Biochemist: The target is a DUF1737 domain-containing protein from Paenirhodobacter enshiensis.

Target sequence: MKFYRLLTEDDTSAFCHKVSKALSAGWELHGSPAYAFDASKGVMRCAQAVVKDVPGTAYDPSVKLGDL

Starting minibinder: SENEAILQLAKFLVGLMKAIIANYREINANPKLKKTYKENIKMFEEDLKEAKEDLKEMGADSEVGKEMEAAIKEMEALLKKMKAQS

Here is the predicted structure of the unmutated complex.
Amino acid sequence: MKFYRLLTEDDTSAFCHKVSKALSAGWELHGSPAYAFDASKGVMRCAQAVVKDVPGTAYDPSVKLGDL
Amino acid sequence: SENEAILQLAKFLVGLMKAIIANYREINANPKLKKTYKENIKMFEEDLKEAKEDLKEMGADSEVGKEMEAAIKEMEALLKKMKAQS
Repeated sequence: MKFYRLLTEDDTSAFCHKVSKALSAGWELHGSPAYAFDASKGVMRCAQAVVKDVPGTAYDPSVKLGDL
Repeated sequence: SENEAILQLAKFLVGLMKAIIANYREINANPKLKKTYKENIKMFEEDLKEAKEDLKEMGADSEVGKEMEAAIKEMEALLKKMKAQS
């Protein structure tokens, strides 16, 4: 089945590391990154959607997407 | 493959730089946001510094490095415009 994650982080190097870790684990970019102001925190936030196709799996709501 | 992950990372970094540029172009084009320019310039300078570090890690002489250099030049030009208007 195809899995989806929206990776988000404050506009720091931590965001790029989070995306790099996902890419290294076989996730693929889906669309372009987003960059937007979070008024509740007073900081810029980044987002990147990623997808991963894991053949032979079925939907299981107990799965931790970070462990795929 | 490892090469595919590296190509995806390069695509991501260039895309992120473009999203950052689009944000600050919108801010620079809106006179109602002039009051926020000092803080926006500070945040944009931090993004520019990180983009330059990313270029160093990816390699400036690669094809991806050329796209990153083009984006960095664009960030520098926009930052200069914002500073001149602040």

The structures and binding changes discussed here are computational predictions, not observations.

Give me a call on binder changes G15M and E50K: keep, cut, or indifferent?

Structural biologist: G15, in helix 1, grazes target P33, and E50, in helix 2, rests against target S13. Cut; predicted binding is far worse than for the starting design, our reference. The binder has no reliable placement. Methionine may crowd the space glycine leaves, but the charge reversal could also matter.

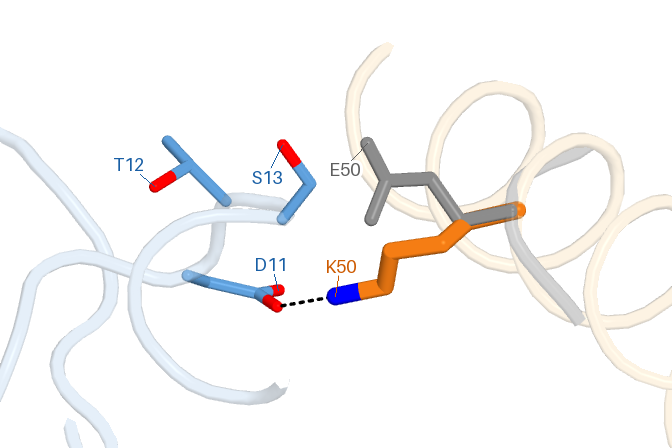
Binder E50K with target D11, T12 and S13; close-ups show the old side chain in gray, the new in orange and target residues in blue. Each close-up shows one of several predicted models, with close polar atoms joined by dashes; the description keeps to bonds found in a majority of the models.

Biochemist: Is the design with F12Y and N23S predicted to bind more strongly?

Structural biologist: On helix 1, F12 nestles among target F15, C16, V19, L29, P33 and Q48, while N23 meets target Y35. No, it is predicted to bind far more weakly, with no dependable bound structure. Burying a hydroxyl in that largely nonpolar pocket may be costly, though N23S could contribute.

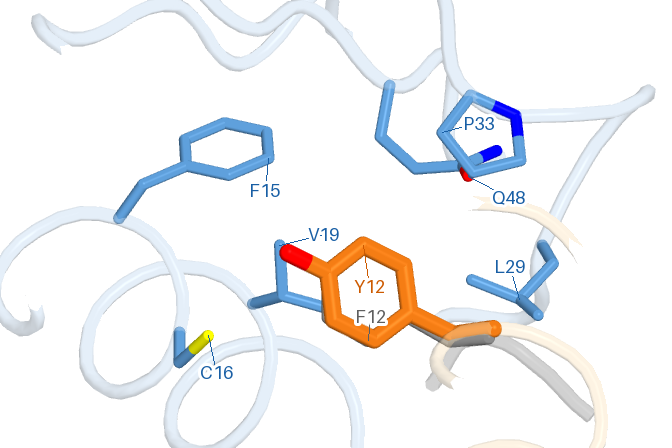
Binder F12Y with target F15, C16, V19, L29, P33 and Q48.

Biochemist: With L9D and G15S, should we expect to keep, gain or lose binding?

Structural biologist: L9, in helix 1, lies against target L23, and G15 skims target P33. It is likely to lose a great deal, and its position is uncertain. Aspartate is plausibly a poor partner for leucine, but I cannot separate its effect from serine's.

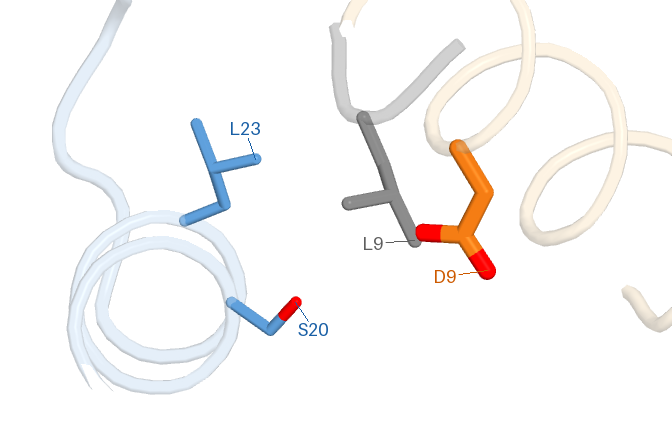
Binder L9D with target S20 and L23.

Biochemist: Are L16I and E50T predicted to strengthen or weaken binding?

Structural biologist: L16, in helix 1, touches target F15 and P33, and E50 touches target S13. They are predicted to weaken it greatly, leaving no clear arrangement. Both new side chains branch near the backbone, which may suit these helices poorly.

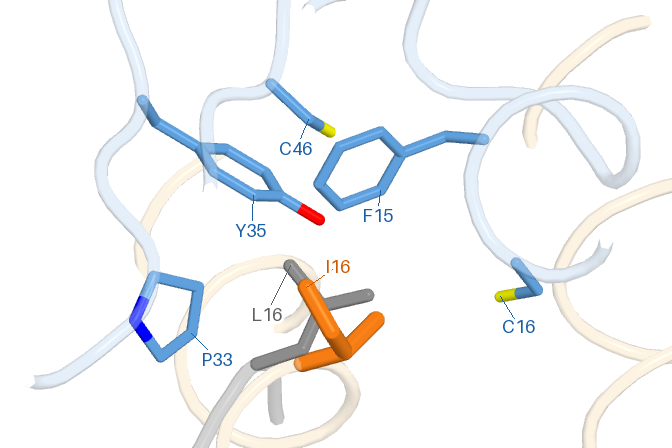
Binder L16I with target F15, C16, P33, Y35 and C46.

Biochemist: Your call on L9K with E50D: keep, cut, or indifferent?

Structural biologist: Binder L9 contacts target L23, and E50 reaches target S13. Cut; modelled binding worsens sharply, and no convincing complex emerges. Lysine may spoil a nonpolar contact, while the shorter aspartate might fall short of the serine.

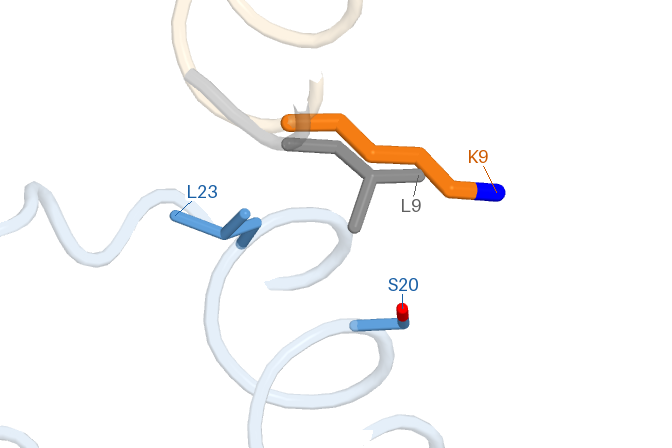
Binder L9K with target S20 and L23.

Biochemist: Is the design with L9I and L16E predicted to bind more strongly?

Structural biologist: Binder L9 leans on target L23, and L16 on target F15 and P33. No, it appears far weaker in the prediction, without a trustworthy placement. A charge beside phenylalanine and proline is a plausible cause, though reshaping position 9 may also hurt.

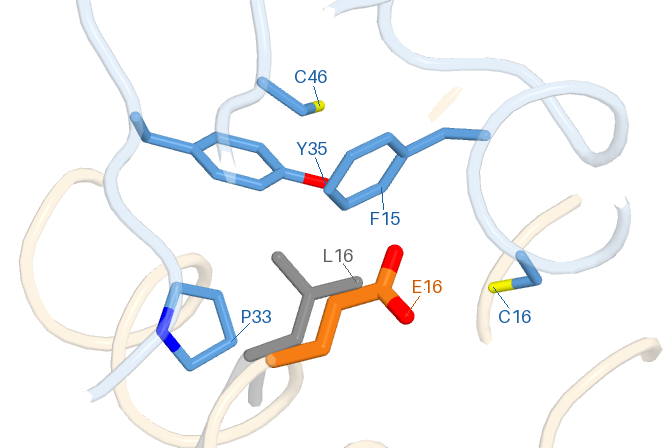
Binder L16E with target F15, C16, P33, Y35 and C46.

Biochemist: Would you expect I20L with D47E to keep, gain or lose binding?

Structural biologist: I20, in helix 1, touches target Y35. D47, in helix 2, hydrogen-bonds to that tyrosine and sits near target D11, another negative charge. It is likely to lose binding.

L20 still meets the tyrosine, but E47 has no lasting contact. The binder shifts: its N23 gains a hydrogen bond to the backbone of target Y35, and its N23 and L33 reach target M44. However, binder K11 leaves target L29, L16 leaves target P33, and Y24 loses its hydrogen bond to target Y35. Those losses may outweigh the gains.

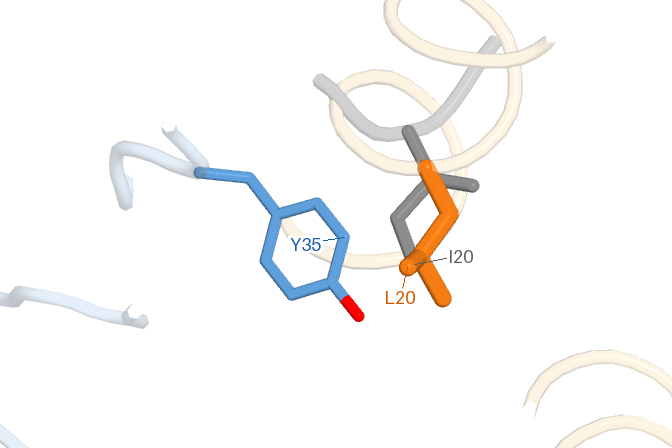
Binder I20L with target Y35.

Biochemist: Should M43L and E50S strengthen or weaken binding?

Structural biologist: From helix 2, M43 contacts target M44, and E50 contacts target S13. They are predicted to weaken it. L43 retains its partner, while S50 has no stable one. The lost contact may matter, although leucine could also fit less well.

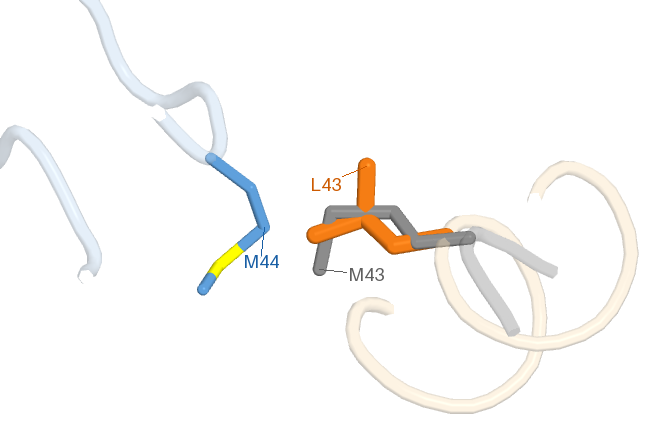
Binder M43L with target M44.

Biochemist: Keep, cut, or indifferent on L13I with L16Q?

Structural biologist: L13, in helix 1, just brushes target C16, and L16 sits against target F15 and P33. Cut; computed binding falls steeply, and the bound arrangement is unresolved. Glutamine may cover that nonpolar patch poorly, but it is not the only change.

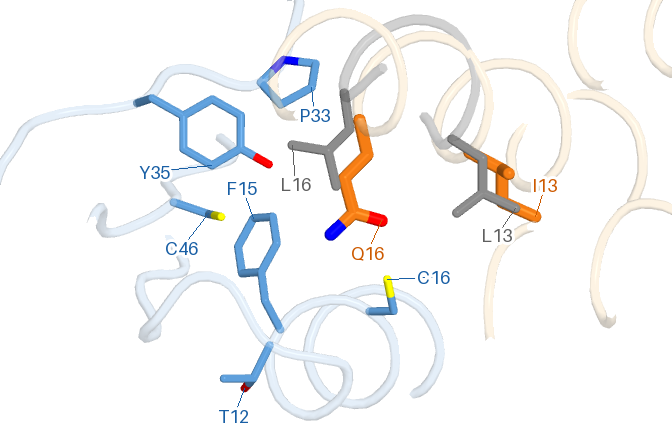
Binder L16Q and L13I with target T12, F15, C16, P33, Y35 and C46.

Biochemist: Is the design with L9F and A19V predicted to bind more strongly?

Structural biologist: Along helix 1, L9 touches target L23, and A19 scarcely reaches target P33 and Y35. Yes, it is predicted to bind far more strongly, and it becomes the reference.

F9 spans target C16, S20 and L23, and V19 settles against target P33 and Y35. The binder shifts, bringing its N23 onto target M44 and its L33 onto target F37 and M44. Binder K11 loses target L29, and Y24 loses both its packing and its hydrogen bond with target Y35. The larger nonpolar side chains probably fill spare room, though neither can take sole credit.

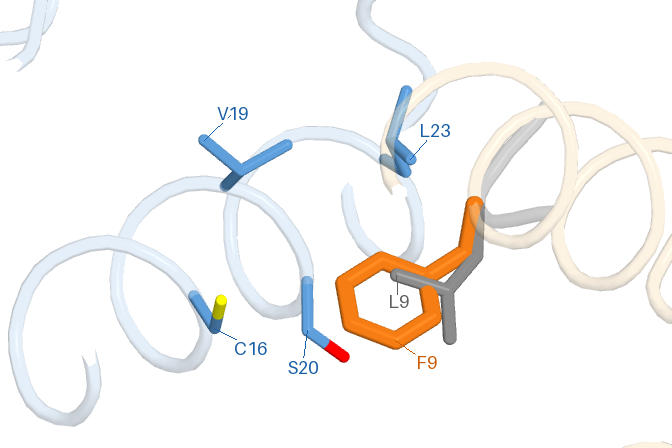
Binder L9F with target C16, V19, S20 and L23.

Biochemist: If that reference takes L16M and I20M, is it expected to keep, gain or lose binding?

Structural biologist: Binder L16 now rests on target F15, and I20 on target Y35. It is likely to lose heavily. With no reliable complex, I can only suggest that two flexible methionines cost more to hold against those rings.

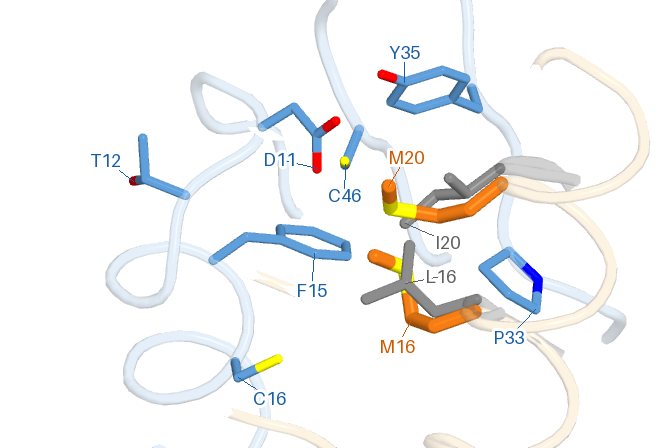
Binder L16M and I20M with target residues including F15, P33 and Y35.

Biochemist: Are E4K and A51L predicted to strengthen or weaken binding?

Structural biologist: E4, in helix 1, and A51, in helix 2, have no persistent target contact. Neither; predicted binding stays about the same, so the reference stands. The new residues also lack partners, which probably explains it.

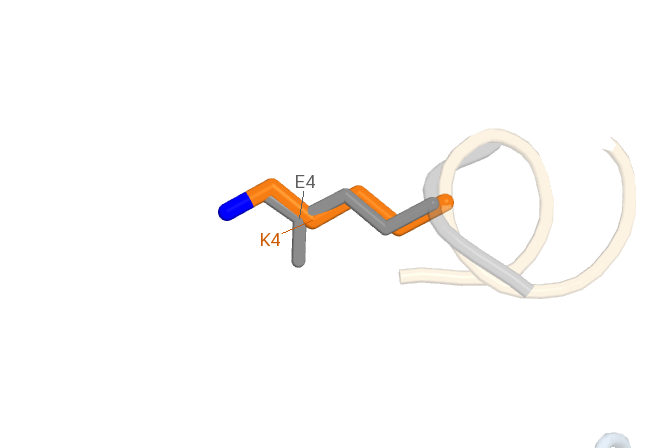
Binder E4K, with no target residue close enough to draw.

Biochemist: Give me a call on F9M with M43L: keep, cut, or indifferent?

Structural biologist: Binder F9 covers target C16, S20 and L23, while M43 now meets target T12, S13 and C16. Cut; predicted binding worsens greatly, and the placement becomes uncertain. Losing the broad ring may matter, but M43L also featured in an earlier loss.

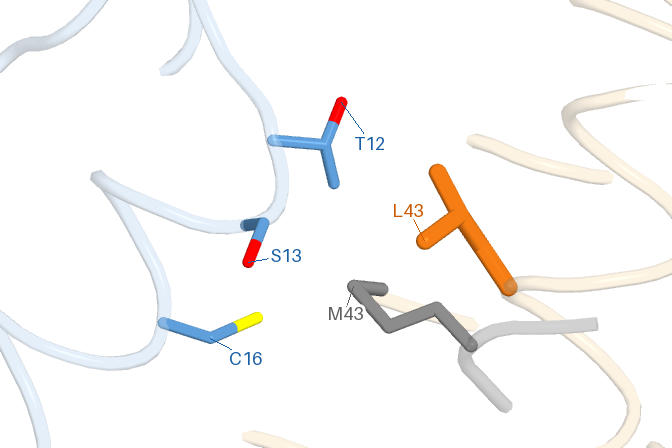
Binder M43L, laid onto the reference pose, with target T12, S13 and C16.

Biochemist: Is the design with L16F and N40F predicted to bind more strongly?

Structural biologist: Binder L16 contacts target F15, and N40, in helix 2, touches and hydrogen-bonds to target T12. No, modelled binding is far weaker, with no credible docking. F40 cannot make that side-chain hydrogen bond and may crowd the loop, so this does not tell us how F16 would fare alone.

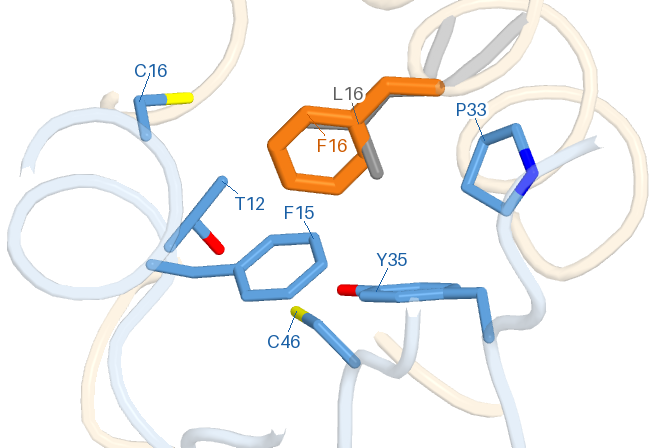
Binder L16F, laid onto the reference pose, with target residues including T12, F15 and Y35.

Biochemist: Is L16Y with E74D expected to keep, gain or lose binding?

Structural biologist: Binder L16 lies against target F15, while E74, in helix 3, has no regular target partner. It is likely to gain binding, and both changes enter the reference.

Y16 contacts target F15, C16, Y35 and C46 and hydrogen-bonds to target D11. D74 stays unengaged, so tyrosine is the likelier contributor, though it is not isolated. Its ring can cover nonpolar surface while carrying a hydroxyl out to the aspartate, a combination the other residues tried here lack.

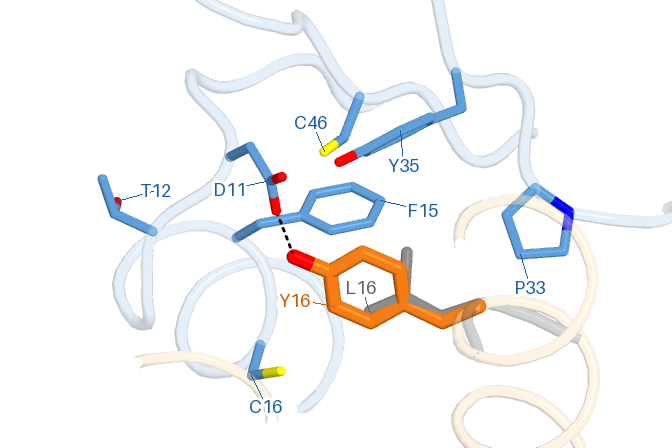
Binder L16Y with target residues including D11, F15, C16, Y35 and C46.

Biochemist: Should K52Q and E53K strengthen or weaken binding?

Structural biologist: Both sit in helix 2 without sustained target contact. Neither; computed binding is about level, and the changes are not carried forward. Q52 and K53 also stay off the interface, where charge presumably matters less.

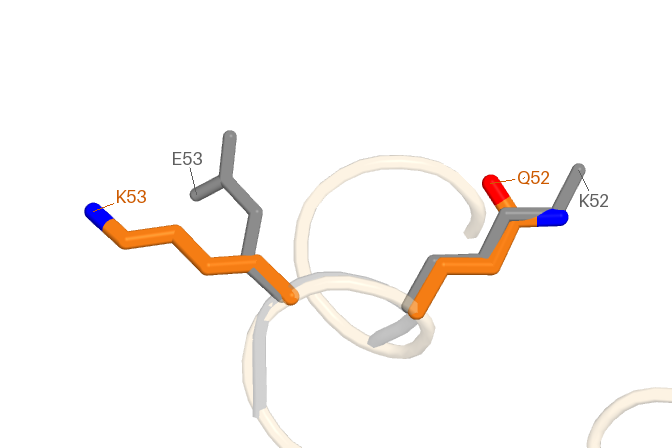
Binder K52Q and E53K, with no target residue close enough to draw.

Biochemist: Which design is best overall?

Structural biologist: The one carrying L9F, L16Y, A19V and E74D. It is predicted to bind far better than the start, with a confidently modelled interface.

Final sequence: SENEAILQFAKFLVGYMKVIIANYREINANPKLKKTYKENIKMFEEDLKEAKEDLKEMGADSEVGKEMEAAIKDMEALLKKMKAQS

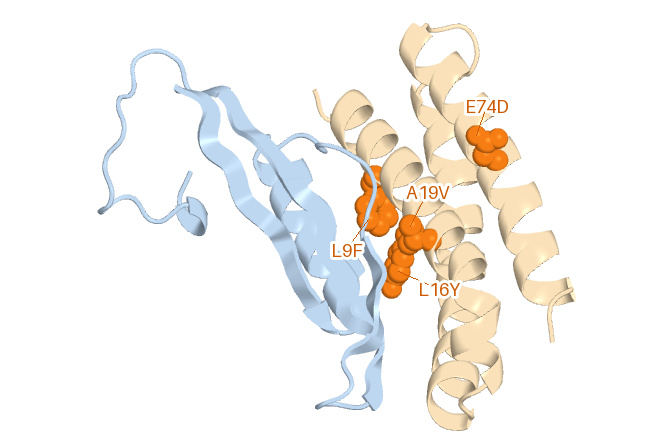
The final complex, with the target pale blue, the binder pale orange and side chains that differ from the start as orange spheres.

Biochemist: What does this target want from a binder?

Structural biologist: The predictions favor an aromatic face on helix 1: F9 across target C16, S20 and L23, F12 in the largely nonpolar pocket, and Y16 combining ring packing with a hydrogen bond to target D11. Compact nonpolar V19 and I20 suit target Y35, while polar Q8 hydrogen-bonds to the backbone of target L29. On helix 2, nonpolar L33 covers target F37, V43 and M44, polar N40 now hydrogen-bonds to target D11, and M43 meets target S13 and C16.

They disfavor charge at binder position 9, tyrosine at 12, enlarging G15, phenylalanine at 40, and the replacements tried for I20, M43 and E50. At position 16, only tyrosine accompanies an improvement. Every change comes paired with another, so these preferences remain inferences.